Researcher: This site on the Sphingomonas virulence-associated protein mixes aromatic and aliphatic side chains with charged loop residues and exposed backbone. How does a small helical binder cover the greasy parts while satisfying the polar ones?

The target is: MTTDTQTVEPGRQAADLQQLFDGKVPQQVLESARAHLESRPLVAGSSGDATLIITGGITGQLQCVVDDGPTFLGHFWGGGPASRSPGSIHTDDPERLYSQSTSFMLVATPVYVSLIFLDDSGNALGSFQGRAIGTISGSYGGTGSWS

The starting minibinder, of 63 residues, is: MEKERIQAKKDLKELVEKYKKVKDKLSKEEKEKKRKEFKDLLIRYFILNPKDDVEKYIEEFEN

Predicted structure:
Amino acid sequence: MTTDTQTVEPGRQAADLQQLFDGKVPQQVLESARAHLESRPLVAGSSGDATLIITGGITGQLQCVVDDGPTFLGHFWGGGPASRSPGSIHTDDPERLYSQSTSFMLVATPVYVSLIFLDDSGNALGSFQGRAIGTISGSYGGTGSWS
Amino acid sequence: MEKERIQAKKDLKELVEKYKKVKDKLSKEEKEKKRKEFKDLLIRYFILNPKDDVEKYIEEFEN
């Protein structure tokens, strides 16, 4: 019997990221993002509940709203319909995440969404992981910051 | 990563400049292929140069 349909294994997320971004971003950026996804805890109810909101249009905007915390506001090109994805934020260093994020990678599948936050050097500082709601699918990247 | 930042800027500019010269001659399918190439270069550009203003390149590609 299915016991947890909201948990996606870190190995699958890392493989999806590799497949979707291979050849599109520098290898060291991809390696950092994969390392983050593979090393994060698999404990259900990860620290920091959050919601990812994506607005539609050709120039897309997203917000990652941490409960009782800051909001990431980001922009990317090639956006789709609006969507809203409940999930959680994962980081080993929240001070760096909230102060040094300047860009992101976004993976959307029919099952989950994964938003990886990057600093100026392309190092992964943390991620949002949530379930898919809506029709956005594919890979995206853009810029943004927390406030 | 400085060489990669410079290359990303060059690639984006070249794609936009070439596209503007030929877009009136391209089929719908060829334009869609160029839009996918532009998206990929923008993703790379955003990650490597997150503080740069890219709006002009987007406007030039779209218009």

Modeller: Every verdict on binding here comes from a prediction, as does every structure, and nothing is measured. The binder's second helix lies across target strand residues, including Trp77 and Tyr140, and reaches the target's Lys24–Pro26 loop. Its first helix and the loop after its second approach target Asp120, while its third helix also meets Trp77.

Researcher: Would you expect Ile43→Asn in the binder to destabilise the complex?

Modeller: Yes, the complex is likely destabilised. Ile43, in the second helix, rests against target Phe21, Tyr140 and Gly141. Asn adds a hydrogen bond to the Gly141 backbone but loses Phe21, and neighbouring binder residues trade contacts with target Val25 and Pro26 for strand contacts. The new bond apparently fails to repay the lost nonpolar contact.

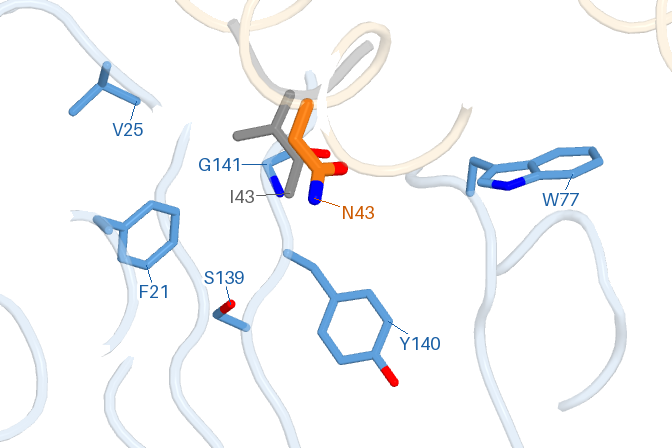
Ile43→Asn, with the old side chain gray, the new one orange, and target residues including Phe21, Tyr140 and Gly141 blue. In every panel, a dashed line is a polar contact in that particular model; the text follows the consensus of the predictions, so the two can differ.

Researcher: Consider Arg44→Ile. Does it raise, lower or preserve binding?

Modeller: It lowers predicted binding. Arg44, also in the second helix, leans on target Pro26, whereas Ile meets target Lys24 instead. Binder Lys51 also loses its salt bridge to target Asp120, so the cost may not be purely local.

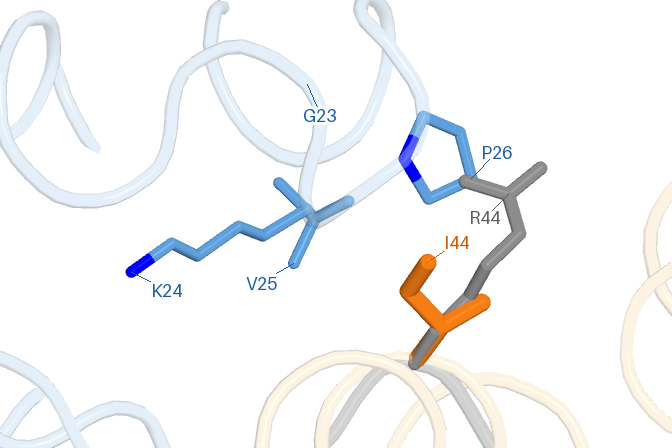
Arg44→Ile beside target Lys24, Val25 and Pro26.

Researcher: Does Arg44→Asp give the target a stronger partner than the running best?

Modeller: No, a weaker one is predicted. Asp hardly reaches the target's Lys24–Pro26 loop. It probably lacks the length to replace the contact that arginine makes with the proline ring.

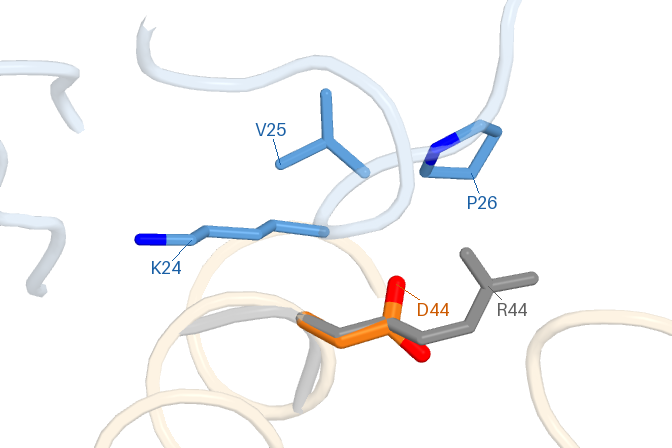
Arg44→Asp with target Lys24, Val25 and Pro26.

Researcher: What is the expected affinity change for the Lys51→Arg mutant?

Modeller: An increase is predicted, and this mutant becomes the running best. Either residue in this binder loop forms a salt bridge with target Asp120. Arginine's guanidinium can pair well with a carboxylate, but the contacts alone don't explain the gain.

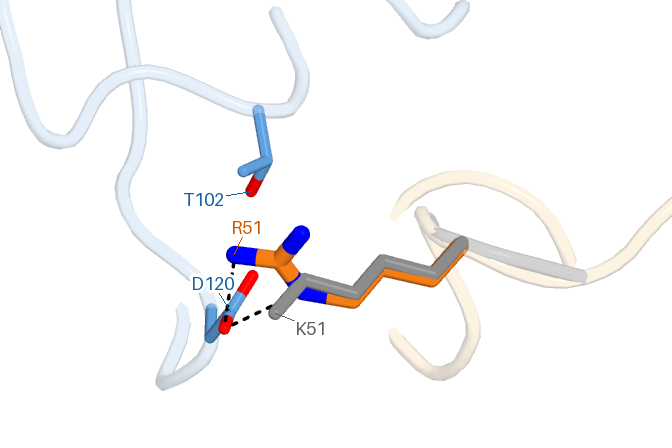
Lys51→Arg near target Thr102 and Asp120.

Researcher: With Arg51 carried forward, would Arg44→Met destabilise the complex?

Modeller: No, stability likely stays about the same, and Arg44 is retained. In the running best, it contacts target Lys24 and Pro26, and Met touches both plus Val25. Taken with Ile and Asp, this suggests that a long, flexible side chain matters more here than a positive charge.

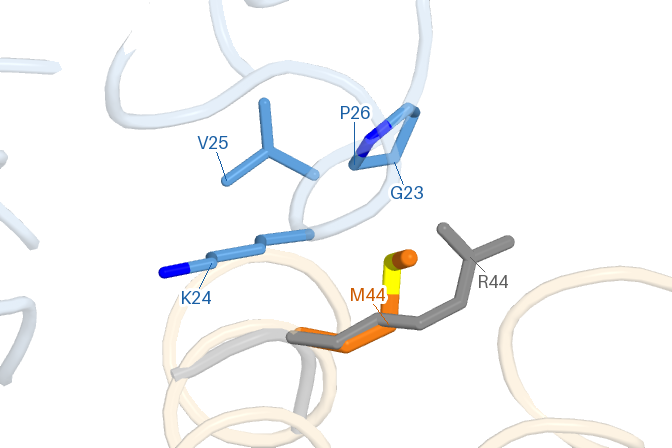
Arg44→Met alongside target Lys24, Val25 and Pro26.

Researcher: Take Arg5→Lys. Does it raise, lower or preserve binding?

Modeller: It roughly preserves predicted binding, so the running best stands. Arg5, in the first helix, hydrogen-bonds to the backbone of target Asp120, which Lys only grazes. That bond seems to contribute little.

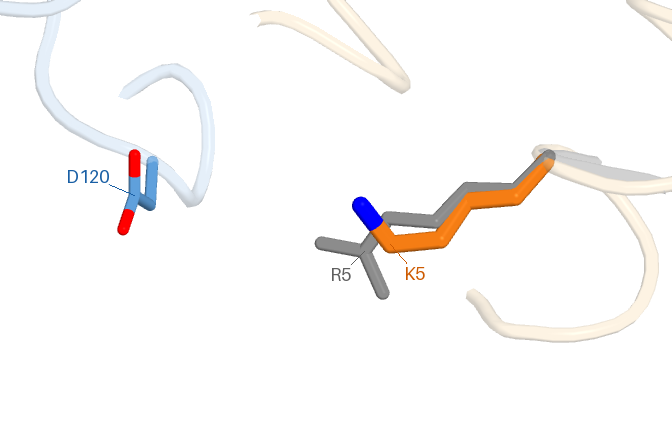
Arg5→Lys and target Asp120.

Researcher: Could you tell me whether Phe38→Gln makes a stronger partner?

Modeller: It is predicted to make a weaker one. Phe38, in the second helix, sits against target Trp77, and Gln scarcely meets that ring. Binder Glu62 loses its hydrogen bond to Trp77, and binder Lys36 comes near the like charge of target Lys24. Any of these changes could contribute.

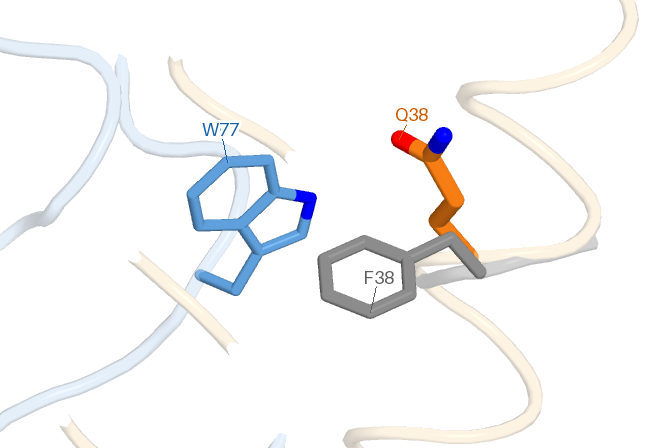
Phe38→Gln next to target Trp77.

Researcher: What affinity change is expected for Ile47→Phe?

Modeller: A large predicted decrease. Ile47, in the second helix, nestles among target Val25, Val29 and Leu118. An aromatic ring may be too bulky for this aliphatic patch, but the mutant cannot be placed reliably on the target, so its contacts are unknown.

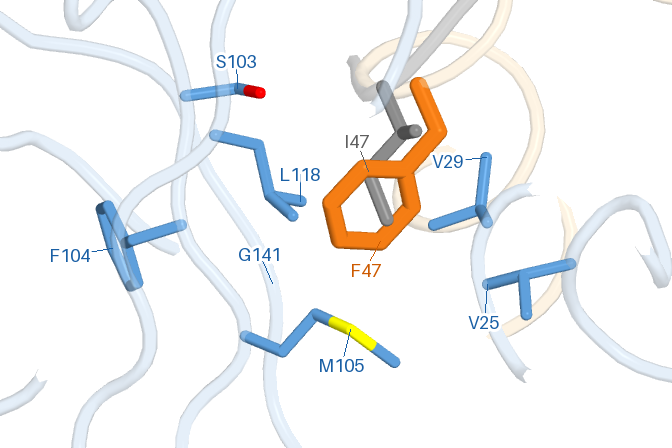
Ile47→Phe with target residues including Val25, Val29 and Leu118.

Researcher: Would you expect Phe38→Glu to destabilise the complex?

Modeller: Yes, it likely does. Like Gln, Glu makes little contact with target Trp77. Binder Glu62 moves its hydrogen bond from Trp77 to target Thr59, which binder Ile58 now touches too. Both polar replacements suggest that the indole prefers a large nonpolar neighbour here.

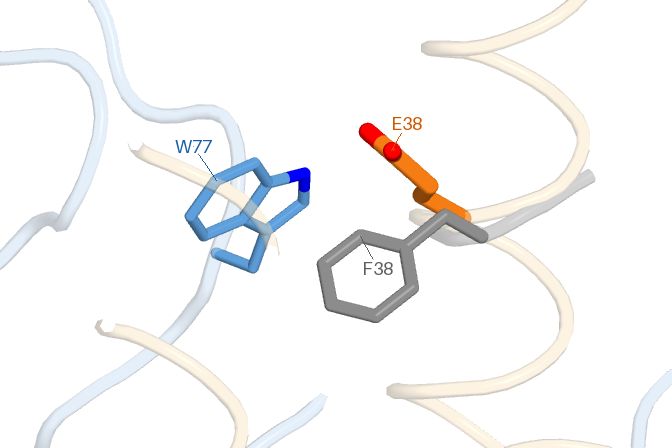
Phe38→Glu beside target Trp77.

Researcher: Consider Lys39→Leu. Does binding rise, fall or hold?

Modeller: Predicted binding falls sharply. Lys39, in the second helix, lies against target Trp77 and Tyr140 and hydrogen-bonds to the backbone of target Ser139. No trustworthy arrangement emerges for the mutant. Plausibly, lysine offers both a hydrocarbon stem for the rings and a polar tip, which the shorter, branched Leu lacks.

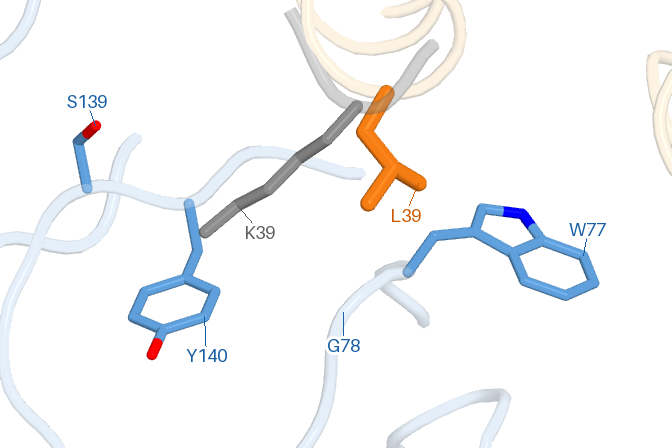
Lys39→Leu with target Trp77, Ser139 and Tyr140.

Researcher: Does Leu48→Phe give the target a stronger partner?

Modeller: No, a far weaker one in the prediction. Both side chains touch target Pro26 from the end of the second helix, but binder Arg35 and Glu62 lose their contacts with target Trp77. Accommodating the ring may shift the binder enough to disturb that distant patch.

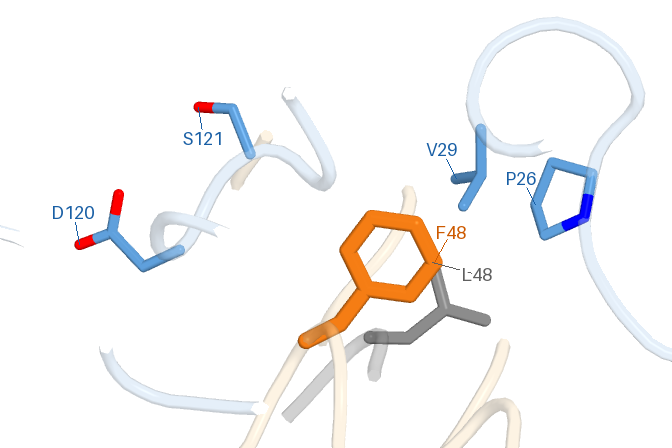
Leu48→Phe near target Pro26, Val29, Asp120 and Ser121.

Researcher: What is the expected affinity change for Phe46→Arg?

Modeller: A large increase is predicted, making this the running best, with Arg51 kept. Phe46, in the second helix, covers target Gly142 and Thr143. Arg keeps those contacts and adds hydrogen bonds to Thr143 and the backbone of target His75. Elsewhere, binder Pro50 gains target Asp120, while binder Ile43 and Ile47 lose target Phe21 and Val25, respectively. The gain probably comes from satisfying polar groups that a phenyl ring can only cover.

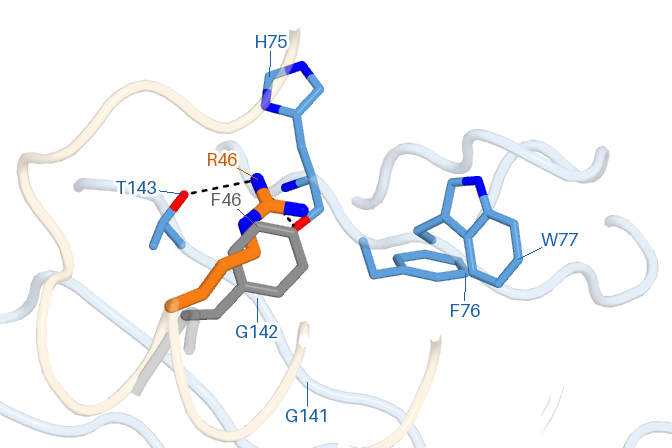
Phe46→Arg with target residues including His75, Gly142 and Thr143.

Researcher: With Arg46 in place, would the reversal Arg51→Lys destabilise the complex?

Modeller: No, stability is likely about the same, and Arg51 stays. Lys keeps no persistent target contact in place of the salt bridge to target Asp120, and binder Arg46 loses its bond to target His75. The contacts don't explain this tolerance, though arginine's earlier advantage may depend on the rest of the interface.

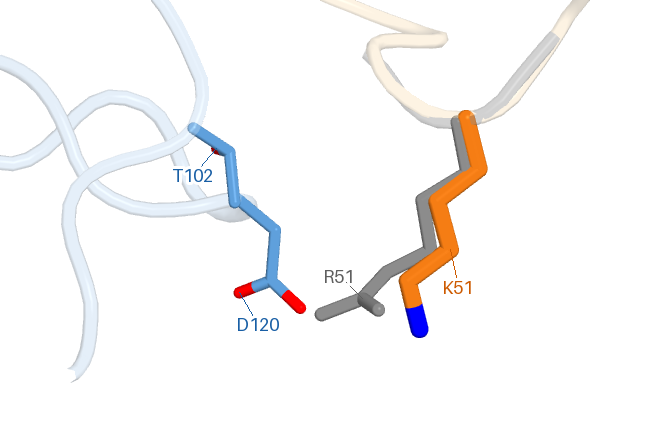
Arg51→Lys near target Thr102 and Asp120.

Researcher: Consider Leu42→Phe. Does it raise, lower or preserve binding?

Modeller: It greatly lowers predicted binding. Either residue meets target Trp77 from the second helix, but with Phe, binder Met1 leaves target Ser121 and binder Arg46 loses its bond to target His75. Losing that bond is tolerated in the Arg51→Lys mutant, so a poor fit of the larger ring seems the likelier cause.

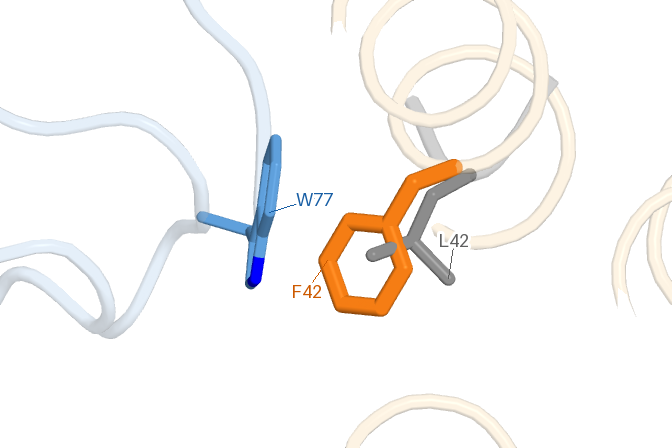
Leu42→Phe beside target Trp77.

Researcher: Is the Ile47→Leu mutant a stronger partner than the running best?

Modeller: No, it is predicted to be about equivalent, so Ile47 remains. Ile contacts target Val29 and Leu118, while Leu keeps Leu118 and exchanges Val29 for target Val25 and Met105. Binder Arg44 also gains a hydrogen bond to the Val25 backbone. The patch seems to accept either aliphatic shape, in contrast to Phe.

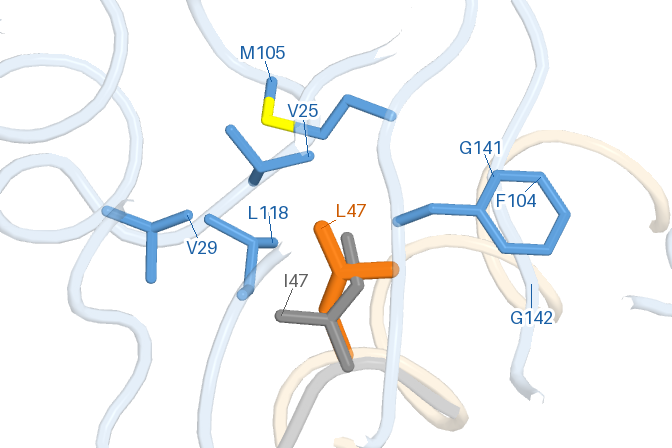
Ile47→Leu among target Val25, Val29, Met105 and Leu118.

Researcher: What affinity change do you expect for Met1→Val?

Modeller: A decrease is predicted, so Met1 stays. At the binder's N-terminus, Met touches target Gln28 and Ser121, whereas Val merely brushes Gln28. Binder Ile47 picks up target Met105, apparently without making up for the lost reach.

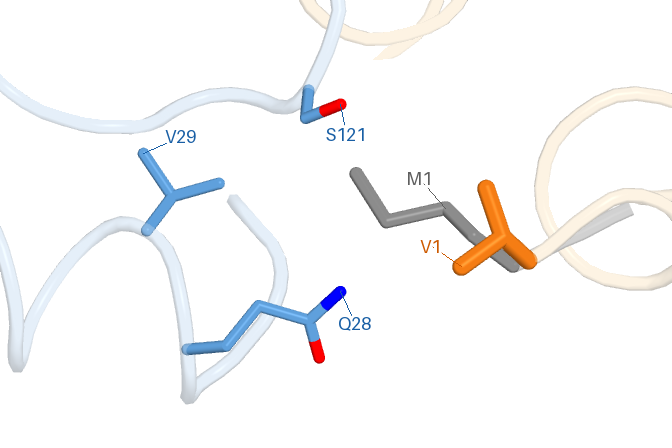
Met1→Val with target Gln28, Val29 and Ser121.

Researcher: Which design comes out best overall?

Modeller: The Phe46→Arg/Lys51→Arg mutant. It is predicted to bind far better than the starting design, and its interface is modelled with confidence.

Its sequence is: MEKERIQAKKDLKELVEKYKKVKDKLSKEEKEKKRKEFKDLLIRYRILNPRDDVEKYIEEFEN

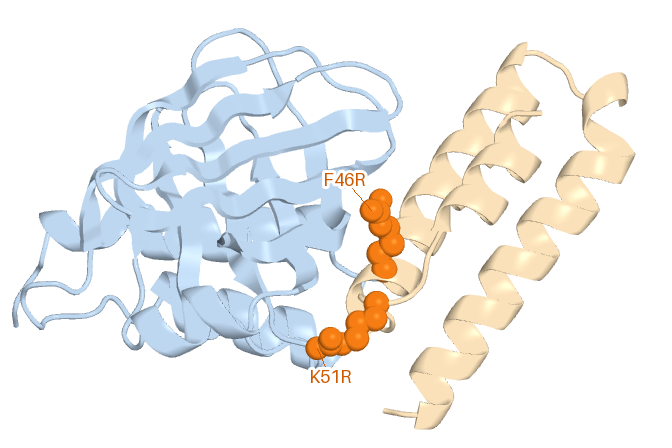
The whole final complex, with the target pale blue, the binder pale orange and the Phe46→Arg/Lys51→Arg side chains as orange spheres.

Researcher: So what does this target want from a binder?

Modeller: The predictions favor an interface carried by the binder's second helix. Around target Trp77, they favor Phe38, Leu42 and Lys39, whose tip also reaches target backbone. Further along the binder, they favor nonpolar Ile43, Ile or Leu at 47, and Leu48. The largest predicted gain comes from Arg46, a long hydrogen-bond donor facing target His75 and Thr143.

At the binder's edges, reach seems useful: Arg or Met at 44, and Met at 1. Arg51 pairs with target Asp120, although Lys does about as well once Arg46 is present, and binder position 5 accepts either Arg or Lys.

The predictions argue against Gln or Glu at binder position 38, Leu at 39, Asn at 43, Ile or Asp at 44, and Val at 1. They strongly disfavor Phe at 42, 47 and 48, where the target's nonpolar surfaces appear to want a medium-sized aliphatic side chain.